The target is an acyl carrier protein from Sporichthya, or possibly one domain of it. Proteins of this family carry growing acyl chains between enzymes. The site spans helices and connecting loops, with many acidic side chains lying near hydrophobic ones.

Target sequence: MTTDARISADAEVLDVVRRLITEVVGEEYLLDLEIGRETSFEDDLEMESIEFVKFGSRLTAHYGGGVDFAAFLADKDLDEIIEMRVGTVVDYVIAATS

Starting nanobody: QVQLQESGGGLVQAGGSLRLSCAASERTDSIKAMGWFRQAPGREREFLAQITLRLGRTYYAESVKDRTTISRDNAKNTVYLEMNNLNADDTGIYFCAAAESLGLFGGIGYDYWGQGTQVTVSS

The predicted pose of the binder on its target:
């Protein structure tokens, strides 16, 4: 993957992830928050486990084959999930769809 | 070090409402959530409500959710508990608590506690 293609894919996936997060959390809670690669699912977005599962389902449905968020999480311990940032998901999607 | 100070307790008539305040010290940047608990004589401490400080998301114990509201004023570093339709079972010591972790994936509980304020419901 060229550097320019990676930058474009990064931006496109981040935009999708932002939209899906907004659908799950609710736009009214995110008015003053810019979601970026460094944004934490727990600390910044305050997502509870049910919402995180819902986000994962929507992500999988959006991208289809190659993206299986439940499988992605299956190998992670609780601390990795608690500390997970949006960028980790973006990187996974890029790898899974390239 | 976070210090929590509850106020607003006292004697309340059955059927009435309580309105409690909890002021946190100005060193609350590490605090992610605040909540309210209560303890009746001879019973275990009971969770009532939690609010997250960044987004203001609220969580309630099922037993009280229909008559309880937690809210915040971040400018004053203060959270509030309003509970309506009080009865004798609501008598107890009400505690404010603060957490450095939200615990939304089953993490650690509250790290700081206030001294508590007595609420007594009379007929």
């Amino acid at each position: 993957m060229t550097t320019d293609a990676r930058i474009s894919a990064d931006a496109e996936v981040l935009d999708v992830v932002r939209r899906l997060i907004t659908e799950v959390v609710g736009e009214e809670y995110l008015l003053d928050l810019e979601i970026g690669r460094e944004t934490s699912f727990e600390d910044d977005l305050e997502m509870e486990s049910i919402e995180f599962v819902k986000f994962g389902s929507r992500l999988t449905a959006h991208y289809g084959g190659g993206v299986d968020f439940a499988a992605f999480l299956a190998d992670k311990d609780l601390d990795e999930i608690i500390e997970m940032r949006v960028g980790t998901v973006v990187d996974y999607v890029i790898a899974a769809t390239s | 070090q976070v210090q929590l100070q509850e106020s607003g307790g006292g004697l309340v008539q059955a059927g009435g409402s309580l309105r409690l305040s909890c002021a946190a010290s100005e060193r609350t940047d590490s605090i992610k959530a605040m909540g309210w608990f209560r303890q009746a004589p001879g019973r275990e401490r009971e969770f009532l409500a939690q609010i997250t400080l960044r987004l203001g998301r609220t969580y309630y114990a099922e037993s009280v959710k229909d008559r309880t509201t937690i809210s915040r004023d971040n400018a004053k570093n203060t959270v509030y508990l309003e509970m309506n339709n009080l009865n004798a079972d609501d008598t107890g010591i009400y505690f404010c608590a603060a957490a450095e972790s939200l615990g939304l994936f089953g993490g650690i509980g509250y790290d700081y506690w206030g001294q508590g304020t007595q609420v007594t419901v009379s007929s």

Numbering runs sequentially along each chain and follows no antibody scheme. All structures and binding outcomes here are computational estimates, and none has been measured.

The nanobody begins with its CDR2 loop against the target's Tyr29, Asp44 to Glu48, and Glu51. Its CDR3 loop reaches from the target's Glu42 toward Phe52, Ile81 and Ile82. Every swap is in the binder, and each variant is built on and compared with the current lead, initially this starting design.

## Variant 1

Leu55 to Gln, Ser101 to Thr and Leu104 to Ala send computed binding sharply down. No reliable pose emerges, so only the old contacts offer clues. Leu55 rests on the target's Leu45 and Glu46, Leu104 on Glu42 and Glu46 to Glu48, and Ser101 only grazes Glu42. Making one leucine polar and shortening the other plausibly sacrifices packing in both loops.

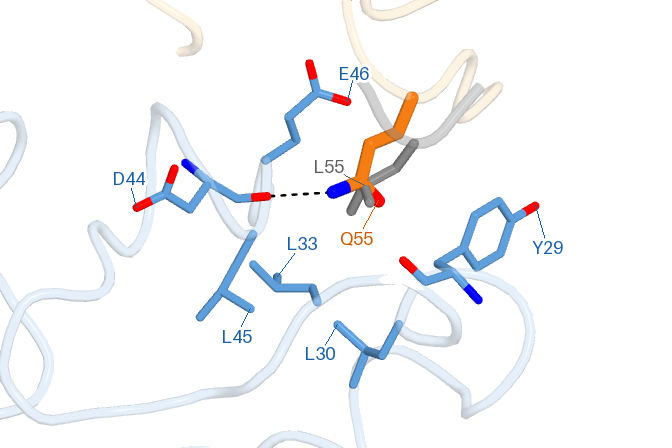
Leu55 to Gln near the target's Leu45 and Glu46, with the old side chain gray, the new one orange and target residues blue. In every panel, a dashed line is a polar contact in that particular model; the discussion ignores those that don't recur across predictions.

## Variant 2

Gly103 to Asn, Leu104 to Ile and Phe105 to Leu make a poorer predicted binder, again without a dependable pose. In the current lead, Gly103 hydrogen-bonds through its backbone to the target's Glu42, while Phe105 touches Glu42, Ser49, Phe52, Ile81 and Ile82. Changing three neighbors at once may distort the loop, but no single swap can be blamed.

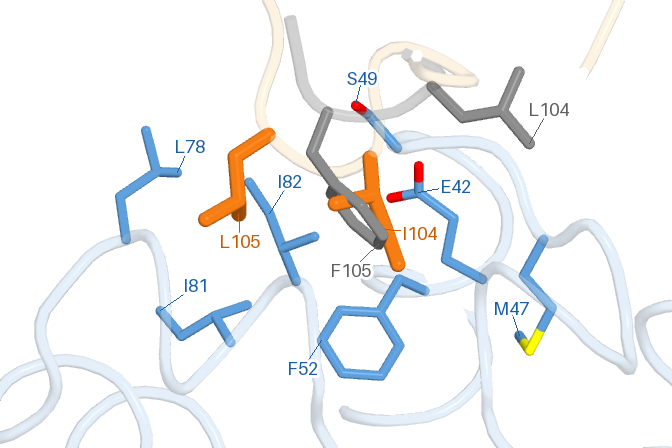
Phe105 to Leu and Leu104 to Ile, with the target's Glu42, Met47, Phe52 and Ile81.

## Variant 3

With Leu55 to Ile, Gly103 to Leu and Phe105 to Val, predicted affinity falls. The complex is too uncertain to show new contacts. Glycine allows backbone shapes that leucine disfavors, and valine has much less reach than phenylalanine, so either could unsettle CDR3. The starting design remains the current lead.

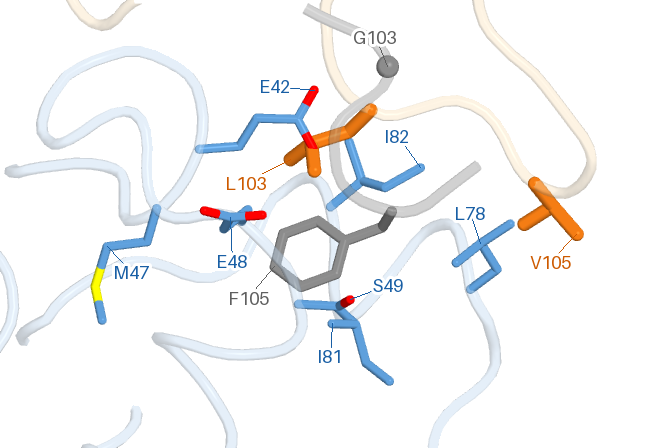
Gly103 to Leu and Phe105 to Val laid onto the earlier design's pose, near the target's Glu42, Ser49 and Ile81.

## Variant 4

Arg54 to Lys, Arg57 to Lys and Leu102 to Ile are together predicted to strengthen binding. Both lysines preserve the arginines' salt bridges, position 54 with the target's Asp44 and position 57 with Glu51. Lys54 adds packing on Asp44 and Glu46 and a bond from its backbone to Glu46, while Lys57 also reaches Val25 and the Leu45 backbone.

Ile102 adds contact with the target's Glu48 and a backbone hydrogen bond to Glu42, as Gly103 loses its own. The gain may reflect a closer fit with the same charges. All three swaps enter the current lead.

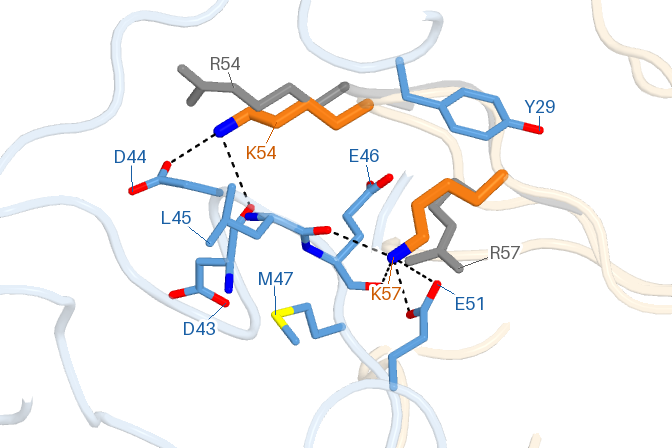
Arg57 to Lys and Arg54 to Lys beside the target's Tyr29, Asp44, Glu46 and Glu51.

## Variant 5

Thr52 to Ser is expected to reduce affinity. Serine keeps the hydrogen bond to the target's Glu46 but no longer packs against it, and the binder's Lys54, Ile102 and Leu104 also lose some packing. The residues differ only by a methyl group, which suggests that threonine's small nonpolar bulk helps seat the interface.

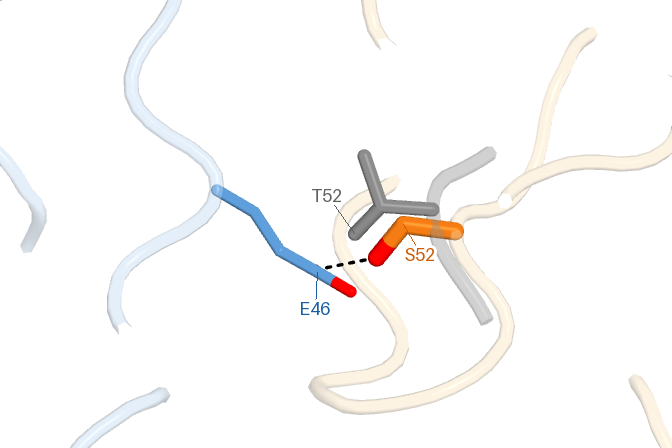
Thr52 to Ser next to the target's Glu46.

## Variant 6

Leu53 to Phe leaves computed binding about level. Either residue only brushes the target's Glu46, so the aromatic ring apparently finds nothing useful to lie against. The current lead keeps leucine.

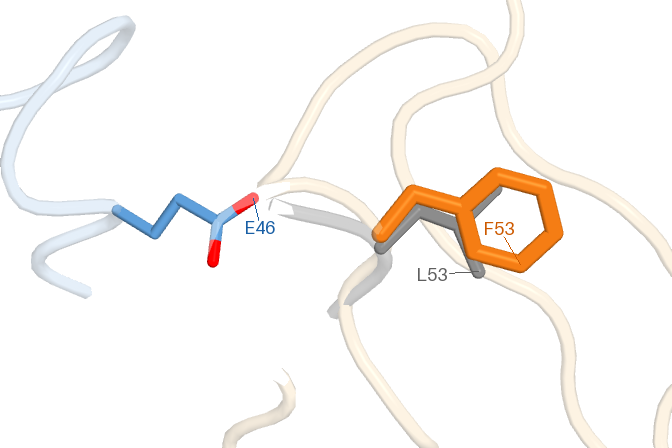
Leu53 to Phe, shown with the target's Glu46.

## Variant 7

Predicted affinity falls steeply with Leu55 to Arg, and no trustworthy pose remains. A positive charge might seem suited to an acidic target, but Leu55 lies against the target's Leu45 as well as Glu46. This lone swap suggests that the spot needs a compact nonpolar side chain.

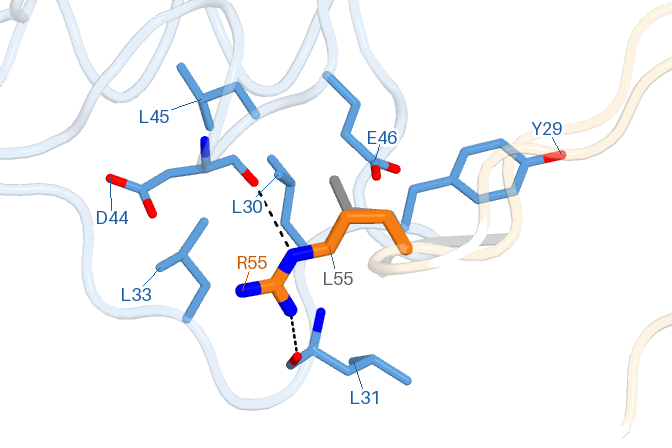
Leu55 to Arg among the target's Tyr29, Leu30, Leu45 and Glu46.

## Variant 8

Computed binding goes down with Thr52 to Arg. Arginine packs on the target's Glu46 and Glu48, but bonds to the Glu46 backbone in place of its side chain. The binder's Lys57 loses its hydrogen bonds to the backbone of Leu45 and Glu46, finding that of Val25 instead. The long side chain seems to disrupt a network that threonine leaves intact.

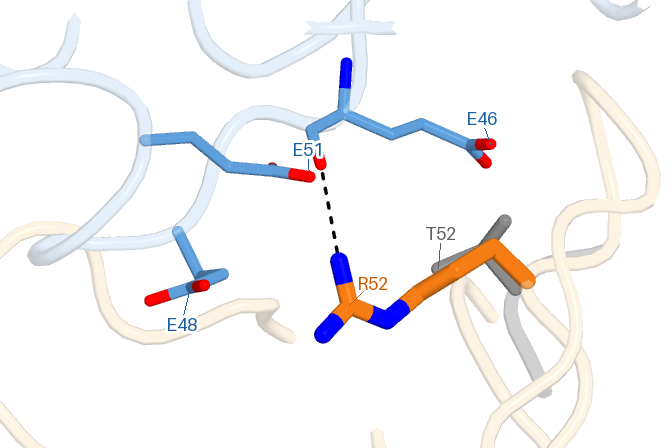
Thr52 to Arg with the target's Glu46, Glu48 and Glu51.

## Variant 9

Gly56 to Asp and Lys57 to Arg yield a poorer predicted binder. The contacts do not explain it: arginine reproduces lysine's interactions, and position 56 still only skims the target's Tyr29 and Glu46. Repulsion from the added negative charge or strain from losing glycine is possible. Variant 4 stays the current lead.

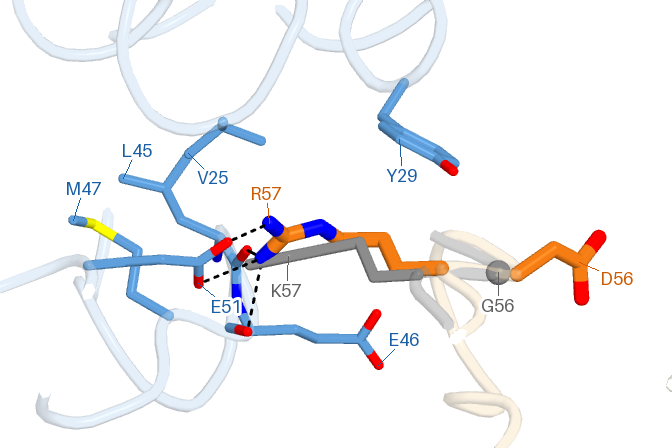
Lys57 to Arg and Gly56 to Asp near the target's Val25, Tyr29, Glu46 and Glu51.

## Variant 10

Phe105 to Ile is expected to enhance affinity greatly. Isoleucine retains the ring's contacts with the target's Phe52 and Ile81 and adds Leu78. Next door, the binder's Leu104 gains packing on Phe41 and a backbone hydrogen bond to Glu42, while giving up one to Ser49. The smaller, branched side chain probably lets both residues settle into this hydrophobic patch. This becomes the current lead.

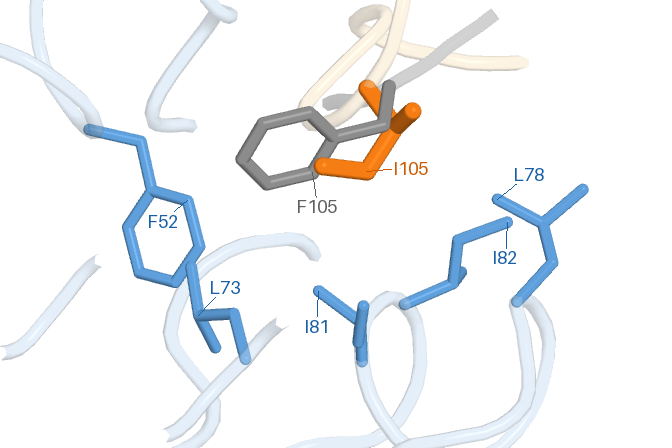
Phe105 to Ile against the target's Phe52, Leu78 and Ile81.

## Variant 11

Predicted affinity rises with Leu53 to Arg and Gly109 to Thr. Where leucine hardly met the target, Arg53 hydrogen-bonds through its backbone to Glu46. The binder's Lys54 gains a bond to the target's Asp43 backbone but stops packing on Asp44, and Thr58 gains a bond to Tyr29.

Position 109 has no stable target contact before or after. Extra positive charge may suit the acidic surface, though neither swap is tested alone. Both are carried into the current lead.

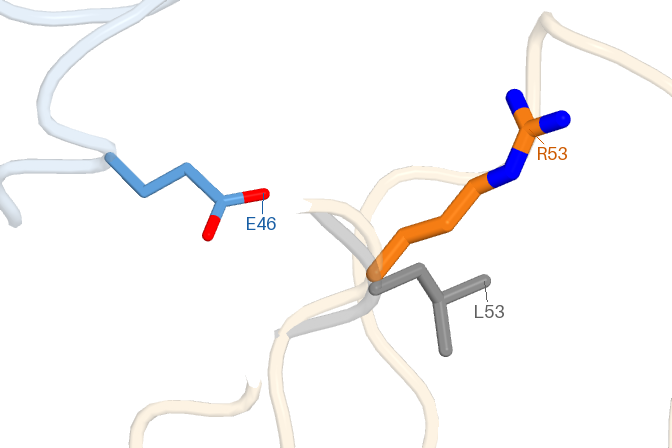
Leu53 to Arg beside the target's Glu46.

## Variant 12

Gly103 to Ser is predicted to weaken binding. Glycine's backbone pairs with that of the target's Ser49, whereas serine makes only glancing contact. The binder's Ile102 also loses its hold on Glu42 and Met47, although Ile105 picks up Ile82. Even a small side chain appears to disturb this part of the loop.

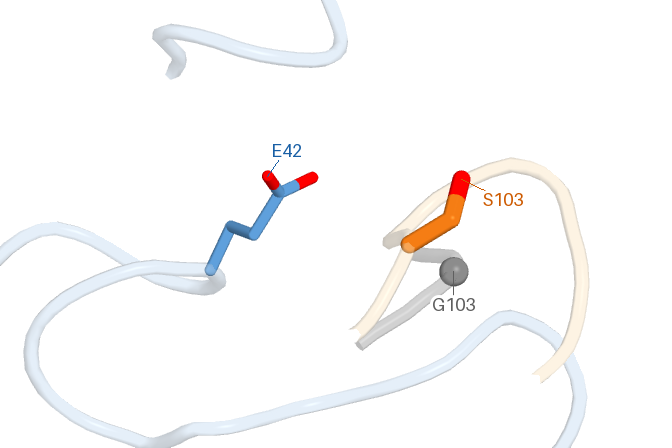
Gly103 to Ser near the target's Glu42.

## Variant 13

Thr52 to Val, Leu55 to Val and Leu104 to Ser produce a far poorer predicted binder, with no credible pose. Valine lacks the hydroxyl that Thr52 offers the target's Glu46, and it shortens the side chain facing Leu45. Serine replaces a leucine now nestled among the target's Phe41, Met47, Phe52, Ile81 and Ile82. Any of these losses could contribute.

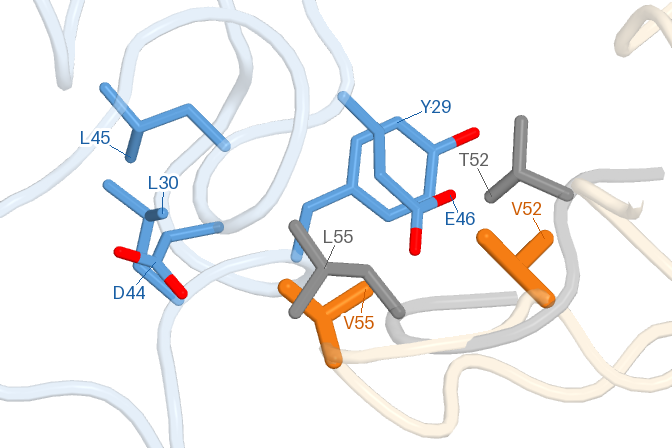
Leu55 to Val and Thr52 to Val by the target's Leu45 and Glu46.

## Variant 14

With Thr52 to Gln, Lys54 to Arg and Leu55 to Ile, computed binding goes down. Gln52 bonds to the backbone of the target's Glu46 instead of its side chain. Arg54 keeps the Asp44 salt bridge but drops the bond to Asp43, and Ile55 trades Leu45 for Tyr29. As in variant 8, the binder's Lys57 lets go of the Leu45 and Glu46 backbone. New contacts elsewhere, including a salt bridge from the binder's Lys32 to Asp43, apparently do not compensate.

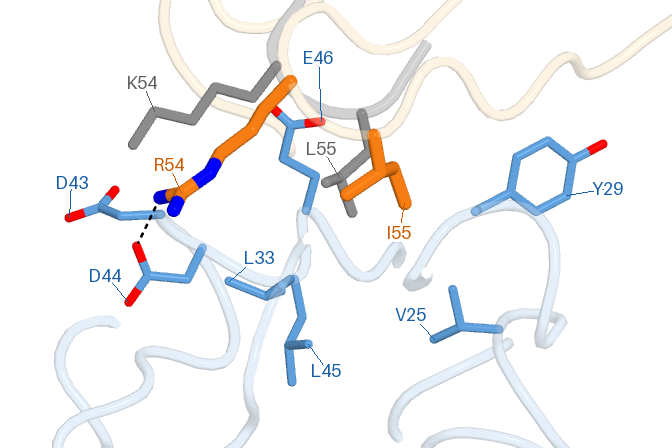
Leu55 to Ile and Lys54 to Arg with the target's Tyr29, Asp44, Leu45 and Glu46.

## Variant 15

Arg53 to Asp, Ile102 to Leu and Leu104 to Tyr are expected to reduce affinity severely. Asp53 preserves the backbone bond to the target's Glu46 but brings negative charge to an acidic surface. Leu102 stops packing on Glu42, Met47 and Glu48. Tyr104 gains hydrogen bonds yet loses Phe52 and Ile81, and the binder's Ile105 leaves Ile81 too. Added polar contacts seem a poor exchange for this packing, though the swaps' effects cannot be separated.

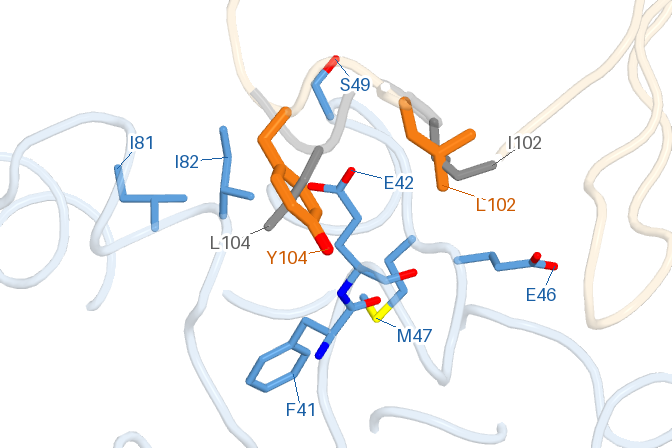
Leu104 to Tyr and Ile102 to Leu among the target's Phe41, Glu42, Met47 and Ile81.

## Variant 16

Lys57 to Ile, Tyr59 to His and Ile105 to Trp make predicted affinity fall sharply, leaving the pose unresolved. Isoleucine cannot form Lys57's salt bridge to the target's Glu51, and histidine may not reproduce Tyr59's hydrogen bond to that same residue. Tryptophan may also crowd a patch where isoleucine already outperforms phenylalanine.

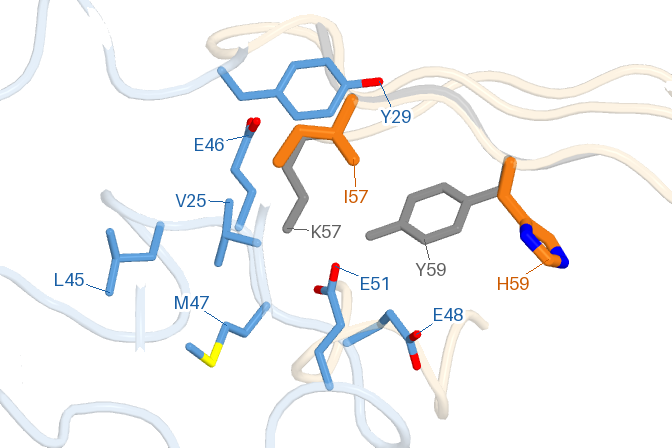
Lys57 to Ile and Tyr59 to His laid onto the earlier design's pose, near the target's Tyr29, Glu48 and Glu51.

## What the predictions favor

Variant 11 is the best design overall, a far better predicted binder than the start, with a confidently modelled interface. It carries Leu53 to Arg, Arg54 to Lys, Arg57 to Lys, Leu102 to Ile, Phe105 to Ile and Gly109 to Thr.

Final nanobody: QVQLQESGGGLVQAGGSLRLSCAASERTDSIKAMGWFRQAPGREREFLAQITRKLGKTYYAESVKDRTTISRDNAKNTVYLEMNNLNADDTGIYFCAAAESIGLIGGITYDYWGQGTQVTVSS

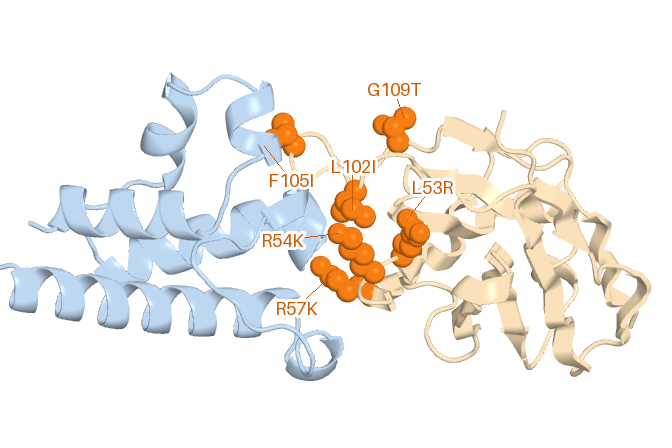
The whole final complex, with the target pale blue, the binder pale orange and side chains that differ from the start as orange spheres.

In CDR2, the predictions favor a close fit around the target's Glu46. Binder position 52 wants threonine's combination of small size, hydrogen bonding and packing, and position 55 wants leucine against Leu45. Lys54 and Lys57 supply positive charge for the target's Asp44 and Glu51, supported by Tyr59, although the preference for lysine over arginine rests on combined swaps.

In CDR3, they favor aliphatic side chains around a glycine. Ile102 lies along the target's Glu42 and Glu46 to Glu48, Gly103 pairs with the Ser49 backbone, and Leu104 and Ile105 cover the patch formed by Phe41, Met47, Phe52, Leu78, Ile81 and Ile82. Isoleucine at 105 is the clearest single gain.

The models argue against arginine at binder positions 52 and 55, serine at 52, a side chain at 103 and a bulky ring at 105. Less directly, they discourage acidic residues in CDR2 and small or polar ones at 104. This target appears to reward positive charge where it meets a carboxylate without displacing close packing.